# A minibinder interface on a bacterial lactoylglutathione lyase family protein

The binder covered a largely acidic surface of its target, a bacterial lactoylglutathione lyase family protein, running from one face of a helix across a proline-rich loop to the adjoining strands.

Target sequence: MIRYAHTNLIAKDWKQLVEFYEAVFECIPIPPDRDLSGEWLDKATGLENANIRGIHLRMPGYEEGGPTLEIFEYNEMPERPKIETNTPGFSHIAFAVDDVQAFAEKVIAQGGSFVGDLTERHIEGVGDLVFQYVADPEGNIIELQSWIKNRA

Starting binder, 88 residues: SLEIMRRQVDAAIEAAREAVADYRSGAISRHELRGHRDYVRWKLRKARKLVKAIEENPTPESLKALGVAKRGIEVYREAARILEEALR

Structure prediction before any mutation:
């Protein structure tokens, strides 16, 4: 059996980033706080003297045991590269919300930023998509989306 | 949200007692128990900060959370005491 377990974000300030996802998206921290170190971690990560602090967040829309957002901060981290919507790699995560504009405003109020404009697009045979790319306080890209299903 | 905050506050003392029971039974390590203590201490600091923010600049919306936040201070203080005592 295969089950999607988590997506990881590496944060410069893990508590600040956790508070953002909690406040905007109602992600729920799952104690305990992590404080990981040791030779086993160095072997696993390929790093020397690694220490990881952070926590898992329960994602909205799932019961206990659903996928998590894992937010970790290392003791030493390289400078974050500039990330744009088309940068190769894990580009963004998405939240389906009732009101994209309202959630975009919540993102700003909690220290995030806009990446693109609010956009509406009709998808023939599917419905109308309202969406906007935004960023958390550390520049990780988030897609806010809302679907109005086409019943015709 | 206020409902999520209320649920977290309502559950905090029992969660602390469960973590201590797990530690005493060997199901979790002392290191893991410290993680629970640190989490509760963090929640306590956030509850204190929220109460201060509401009292300094009250609005009709923020005042709805004041009671739960004040109860959170008392509850997270007790949860922290339970965890700290077990770690002595």
């Amino acid at each position: 059996m295969i089950r999607y377990a988590h997506t990881n974000l590496i944060a410069k300030d893990w508590k600040q980033l956790v508070e953002f996802y909690e406040a905007v998206f109602e992600c729920i921290p799952i104690p305990p706080d992590r404080d990981l170190s040791g030779e086993w971690l160095d072997k696993a990560t390929g790093l020397e003297n690694a220490n990881i602090r952070g926590i898992h967040l329960r994602m909205p829309g799932y019961e206990e045991g659903g996928p998590t957002l894992e937010i970790f901060e290392y003791n030493e981290m390289p400078e974050r590269p500039k990330i744009e919507t088309n940068t190769p790699g894990f580009s963004h995560i998405a939240f389906a919300v009732d009101d994209v504009q309202a959630f975009a405003e919540k993102v700003i109020a909690q220290g995030g930023s806009f990446v693109g404009d609010l956009t509406e697009r009709h998808i023939e045979g599917v419905g109308d998509l309202v969406f906007q790319y935004v960023a958390d306080p550390e520049g990780n890209i988030i897609e806010l989306q809302s679907w109005i299903k086409n019943r015709a | 949200s206020l409902e999520i905050m209320r649920r977290q506050v309502d559950a905090a003392i029992e969660a602390a007692r469960e973590a201590v029971a797990d530690y005493r039974s060997g199901a979790i390590s002392r290191h893991e128990l410290r993680g629970h203590r640190d989490y509760v201490r963090w929640k306590l600091r956030k509850a204190r900060k929220l109460v201060k923010a509401i009292e300094e600049n009250p609005t009709p919306e923020s005042l709805k959370a004041l009671g739960v936040a004040k109860r959170g201070i008392e509850v997270y203080r007790e949860a922290a005491r339970i965890l700290e005592e077990a770690l002595r």

The target's helix presented W14, K15, V18, E19 and E22; its loop E26, I28, P29, P31, P32 and D33; and its strands D35, L36 and I55. The binder met this surface mainly through its second helix. In each round, a script introduced mutations into the running best, against which the variant was then compared. All structures and binding changes were computed from modelled interfaces, and none was measured.

## The aromatic centre and the target helix

Round 1 introduced H31R/Y39R/W42V, and predicted affinity fell sharply. In the starting binder, H31 hydrogen-bonded to the backbone of target D35, while Y39 rested against target P29, P31 and I55. Binder W42 covered target W14, K15, V18 and E19, also hydrogen-bonding to E19. The variant could not be placed reliably. Losing two broad aromatic surfaces was a plausible cause, although the three effects were inseparable.

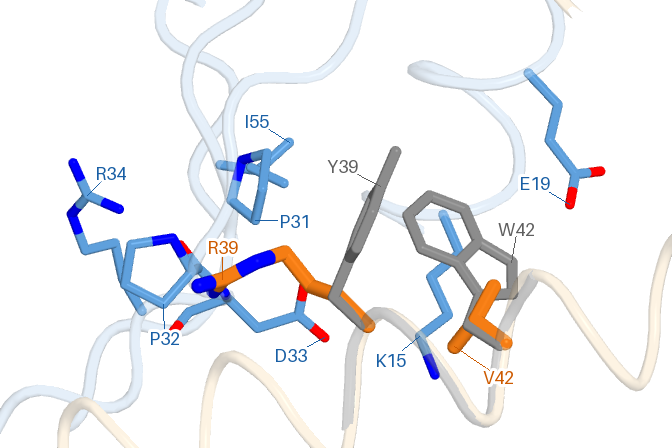
W42V and Y39R overlaid on the earlier pose, with old side chains gray, new ones orange, and target residues including K15, E19, P31 and I55 blue. In every panel, a dashed line is a polar contact in that particular model; the text follows the consensus of the predictions, so the two can differ.

In round 2, I4V/K43I/K46N was predicted to be strongly deleterious. Binder I4, on the first helix, had contacted target E26 and I28, and both lysines had formed salt bridges with target E22. No dependable complex emerged, perhaps because neutral replacements left that carboxylate without a charged partner.

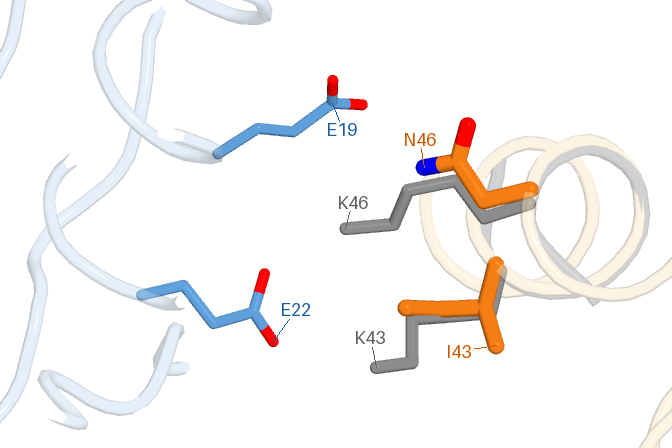
K46N and K43I superimposed on the earlier pose beside target E19 and E22.

Round 3 tested R41L/K46R, with a large negative predicted effect. Binder R41 had made no persistent target contact, whereas K46 had lain against target E19 and paired with E22. Arginine preserves that charge, so the original contacts did not readily explain why the binding mode became uncertain.

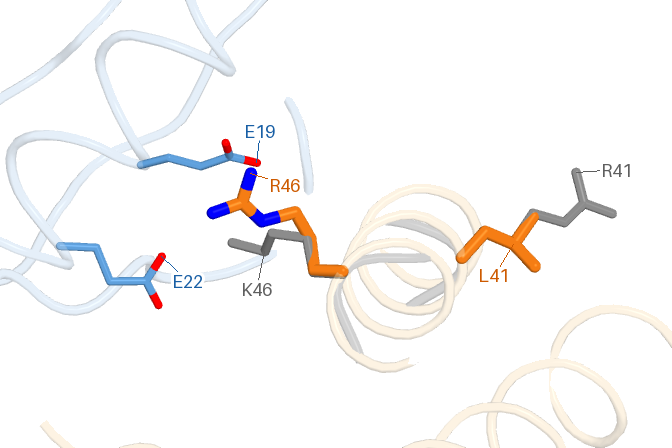
K46R and R41L in the earlier pose, with target E19 and E22.

With R41L/K46R/V75A in round 4, predicted affinity again fell steeply. Binder V75, on the third helix, had no stable contact with the target, and shortening it alongside the previous pair still gave no reliable placement.

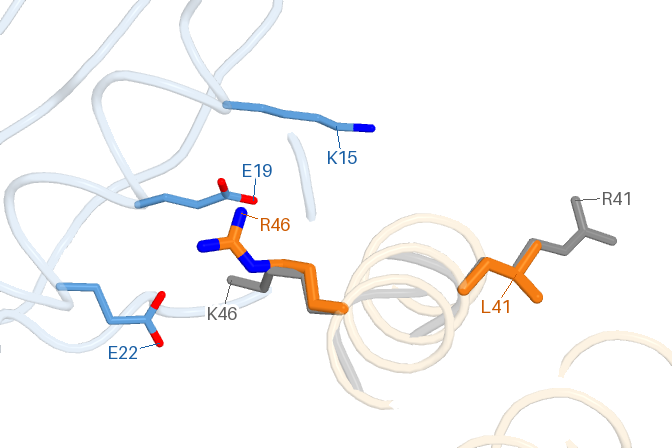
K46R and R41L overlaid on the earlier pose, with target K15, E19 and E22.

Round 5 combined K46R/E55R and was predicted to be highly deleterious. Binder E55 had not engaged the target consistently, and the variant's position was unresolved. The contacts offered no clear cause, but added positive charge was evidently insufficient, even against an acidic surface.

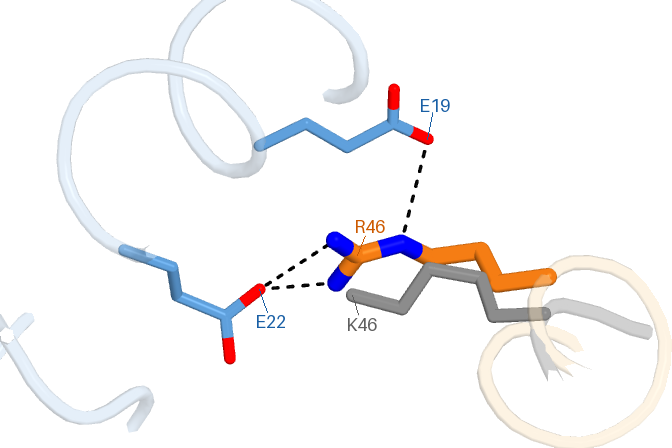
K46R beside target E19 and E22.

## The proline-rich loop and its flanks

The predicted effect of E32D/K43F in round 6 was strongly negative. Binder E32 had only grazed target P32, while K43 had paired with target E22. No trustworthy arrangement was found. Placing a bulky, uncharged ring beside that carboxylate seemed the likelier cause, though neither mutation was tested alone.

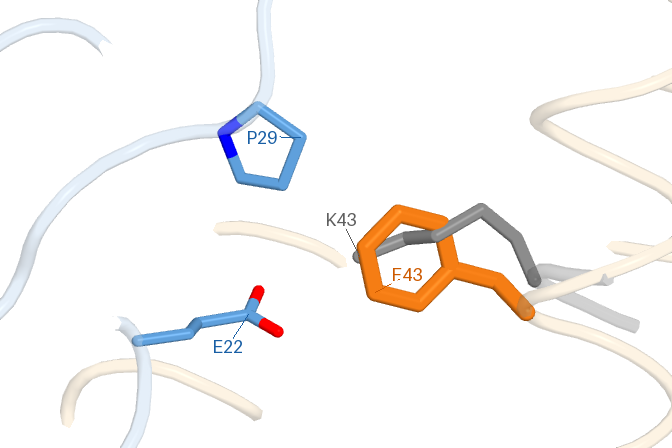
K43F with target E22 and P29.

Round 7 brought G35A/H36R, and predicted affinity dropped markedly. Binder G35 had formed a backbone-to-backbone hydrogen bond with target D33, and H36 had leaned on target P31 and P32. Glycine allows backbones to approach closely, so a methyl group may have obstructed the fit, while flexible arginine may have matched the prolines less well than a flat ring. The new contacts could not be established.

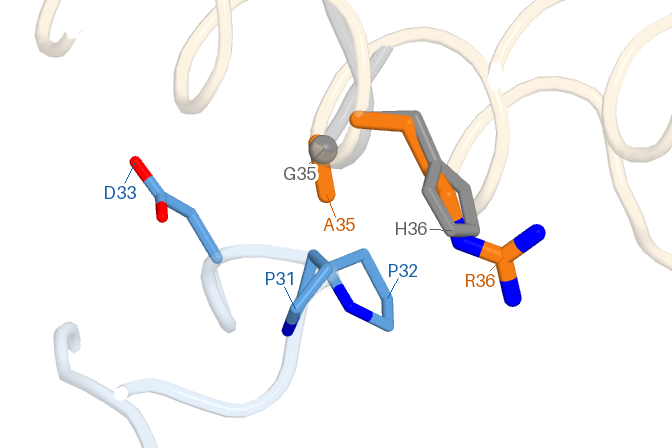
H36R and G35A laid over the earlier pose near target P31, P32 and D33.

In round 8, D38N/R41L/K46R was predicted to be beneficial, and the variant became the running best. Binder N38 lay against target D33, as the aspartate had, and L41 made no lasting contact. R46 retained the lysine's contacts and added a salt bridge to target E19 alongside that to E22.

This variant differed from that of round 3 only by D38N, which therefore accounted for the reversal in this background. Replacing a carboxylate with a similarly sized amide probably relieved repulsion from target D33. Arginine's broad charged group suited the two glutamates, but its own contribution was not isolated.

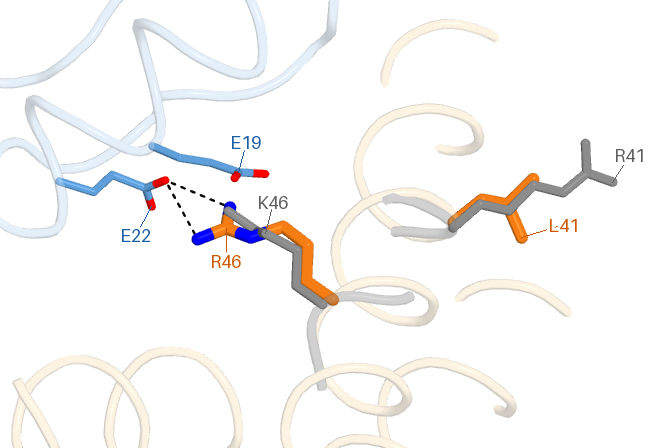
K46R and R41L with target E19 and E22.

Round 9 applied W42V/R46T to this design, with a strongly negative predicted effect. Binder W42 had spanned the target helix, and R46 had bridged its E19 and E22. The variant lacked a well-defined binding mode, consistent with short, branched side chains being unable to supply either the coverage or the charge.

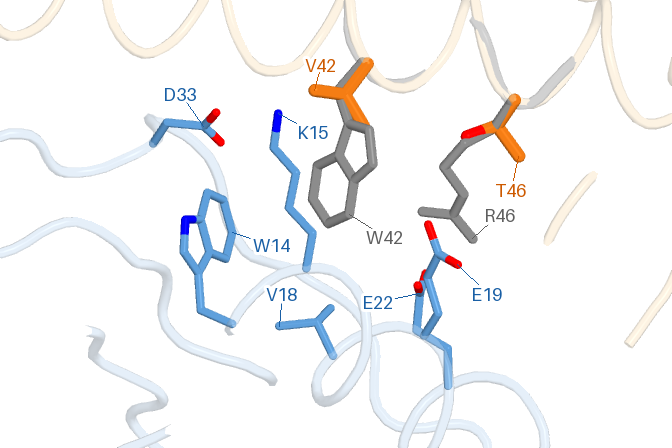
W42V and R46T in the earlier pose, with target residues including W14, V18, E19 and E22.

After S1T/N38V in round 10, predicted affinity fell substantially. Binder S1 had merely brushed target E26, whereas N38 had sat against target D33. The complex was not confidently modelled. Valine is neutral but lacks a polar amide, suggesting that removing charge at position 38 might not suffice, although S1T could also have contributed.

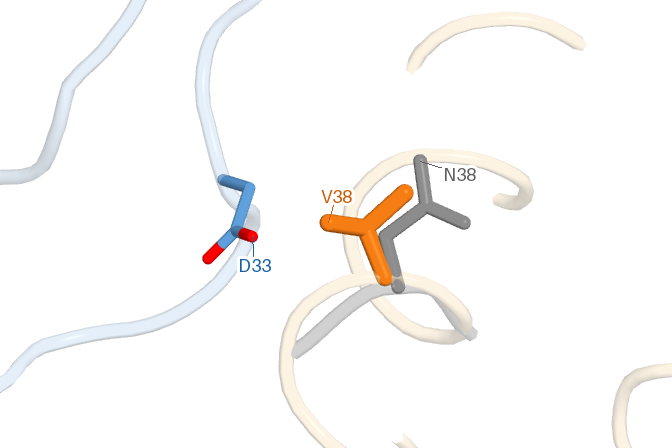
N38V superimposed on the earlier pose beside target D33.

Round 11, H36W/N38D, was predicted to be severely deleterious. Binder H36 had fitted against target P31 and P32, where tryptophan may have been too large. Restoring aspartate presumably also revived the repulsion from target D33. Without a reliable structure, both explanations remained inferences.

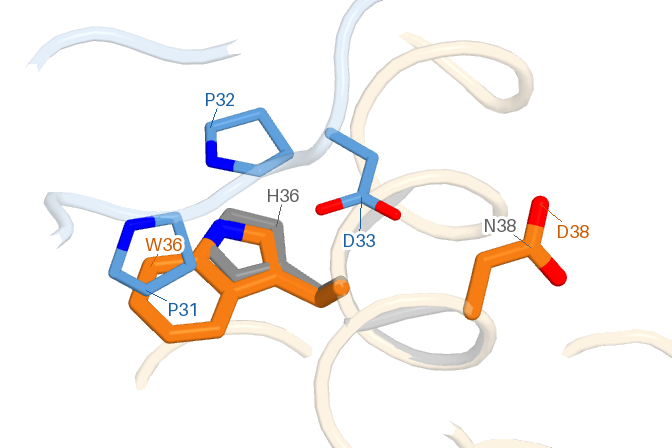
H36W and N38D overlaid on the earlier pose near target P31, P32 and D33.

E32K/N38H/R45L followed in round 12, and predicted affinity declined sharply. Binder E32 had been marginal to target P32, and R45 had stood near the like-charged target K15. Removing that pairing might have been expected to help, yet no convincing complex formed. A poor fit of the larger histidine against target D33 was one possible reason.

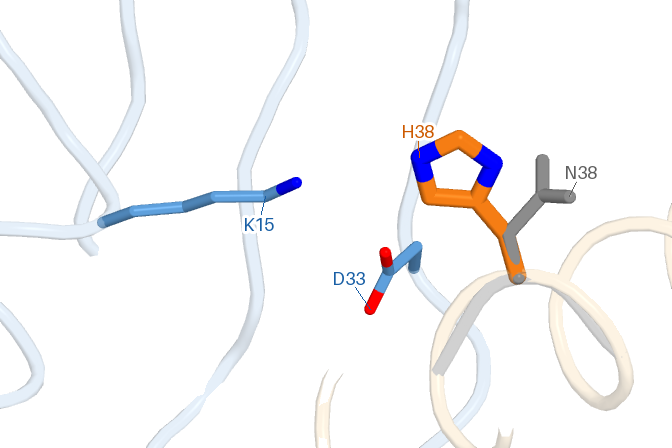
N38H in the earlier pose, with target K15 and D33.

## The strand contacts and the interface rim

Round 13 introduced H31F/G35P/Y39D, whose predicted effect was large and negative. Binder H31 and G35 had hydrogen-bonded to the target backbone at D35 and D33, and Y39 had covered target P29, P31 and I55. The variant's placement was uncertain, and each mutation offered a possible reason. The phenylalanine ring lacks hydrogen-bonding groups, proline lacks a backbone NH and distorts helices, and aspartate brings charge to a nonpolar patch.

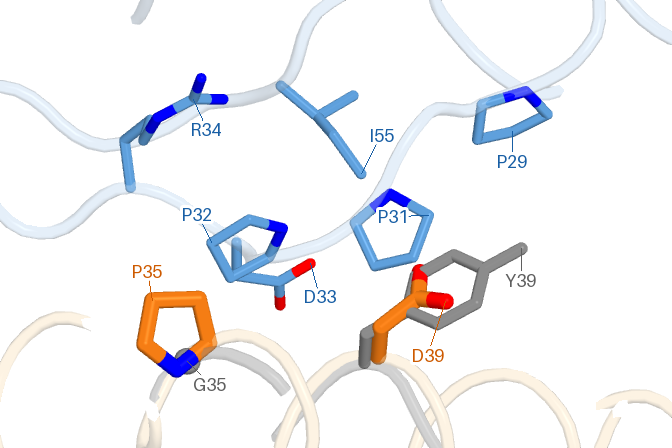
Y39D and G35P laid over the earlier pose near target P29, P31, D33 and I55.

In round 14, G35N/Y39F/R46K greatly lowered predicted affinity. It added a side chain at the close approach to target D33, removed the hydroxyl from the ring facing target P29, P31 and I55, and replaced the arginine bridging target E19 and E22. No secure pose resulted. Glycine loss was a reasonable suspect, but the two conservative mutations could not be cleared.

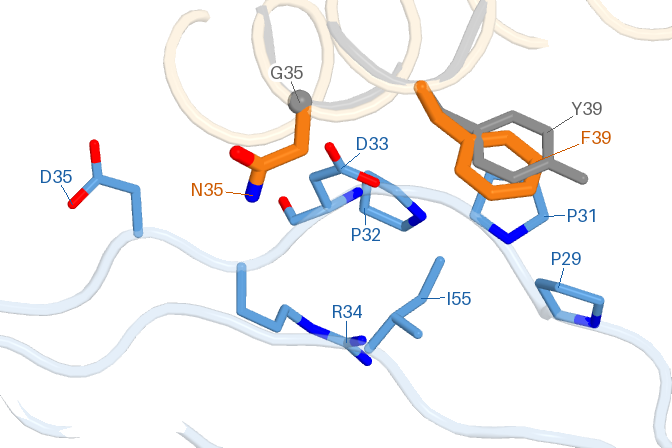
Y39F and G35N in the earlier pose, with target residues including P29, P31, D33 and I55.

Round 15 tested H31N/R45E; predicted affinity rose greatly, and both mutations entered the running best. Binder N31 kept the hydrogen bond to the backbone of target D35 while giving up histidine's packing there, suggesting that the ring was dispensable. E45 made no persistent target contact, but the positive charge near target K15 was gone. Relief of repulsion was thus a likelier explanation than a new salt bridge, although the gain could not be assigned to either mutation.

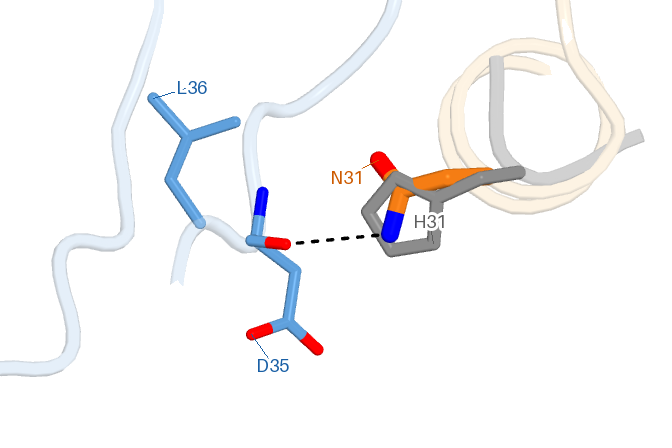
H31N beside target D35 and L36.

In round 16, I4S/Y39L/R46T was predicted to be strongly deleterious. Binder I4 had contacted target E26, Y39 had occupied the patch around target I55, and R46 had paired with target E19 and E22. The variant could not be positioned with confidence, plausibly because smaller side chains sacrificed both packing and charge pairing.

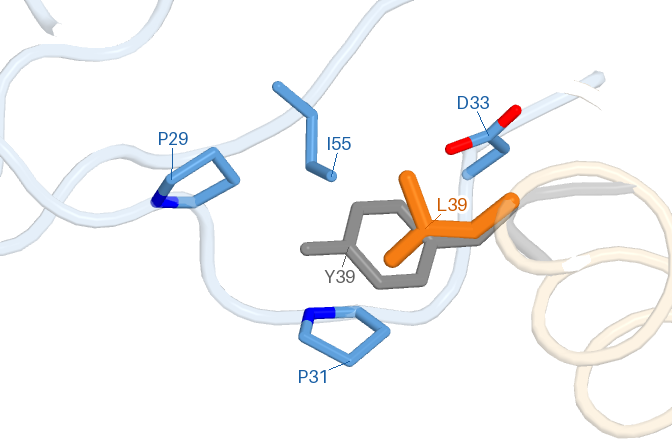
Y39L overlaid on the earlier pose near target P29, P31, D33 and I55.

## The interface as a whole

The best design came from round 15 and carried H31N/D38N/R41L/R45E/K46R. Its interface was confidently modelled, and its predicted affinity was far above that of the start.

Final binder: SLEIMRRQVDAAIEAAREAVADYRSGAISRNELRGHRNYVLWKLERARKLVKAIEENPTPESLKALGVAKRGIEVYREAARILEEALR

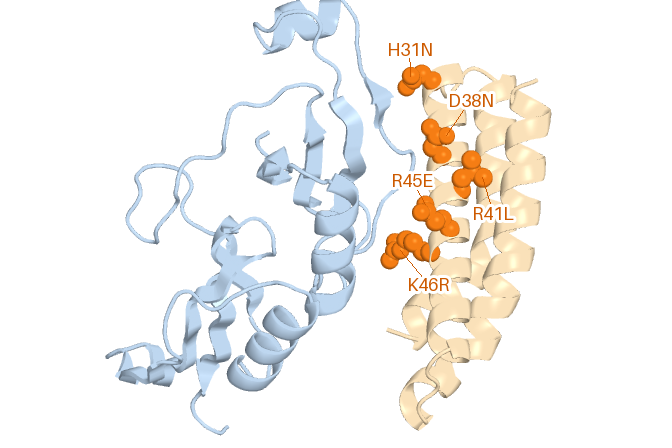
The final complex, with the target pale blue, the binder pale orange and side chains differing from the start as orange spheres.

The predictions favored a second helix that combined ring packing with backbone hydrogen bonds. Binder W42 covered the target helix, Y39 the patch of target P29, P31 and I55, and H36 target P31 and P32, with I4 adding a peripheral contact. Glycine at binder position 35 and a compact polar residue at 31 engaged the target backbone. Charge appeared to need local matching: a neutral amide at 38 beside target D33, arginine at 46 facing target E19 and E22 when accompanied by that amide, and no positive charge at 45 near target K15.

Because mutations came in groups, most individual preferences remained tentative. The predictions nevertheless disfavored designs that removed the aromatic rings at binder positions 39 and 42, replaced G35, H36 or K43, placed an acidic, branched or bulkier residue at 38, or left a short, neutral side chain at 46.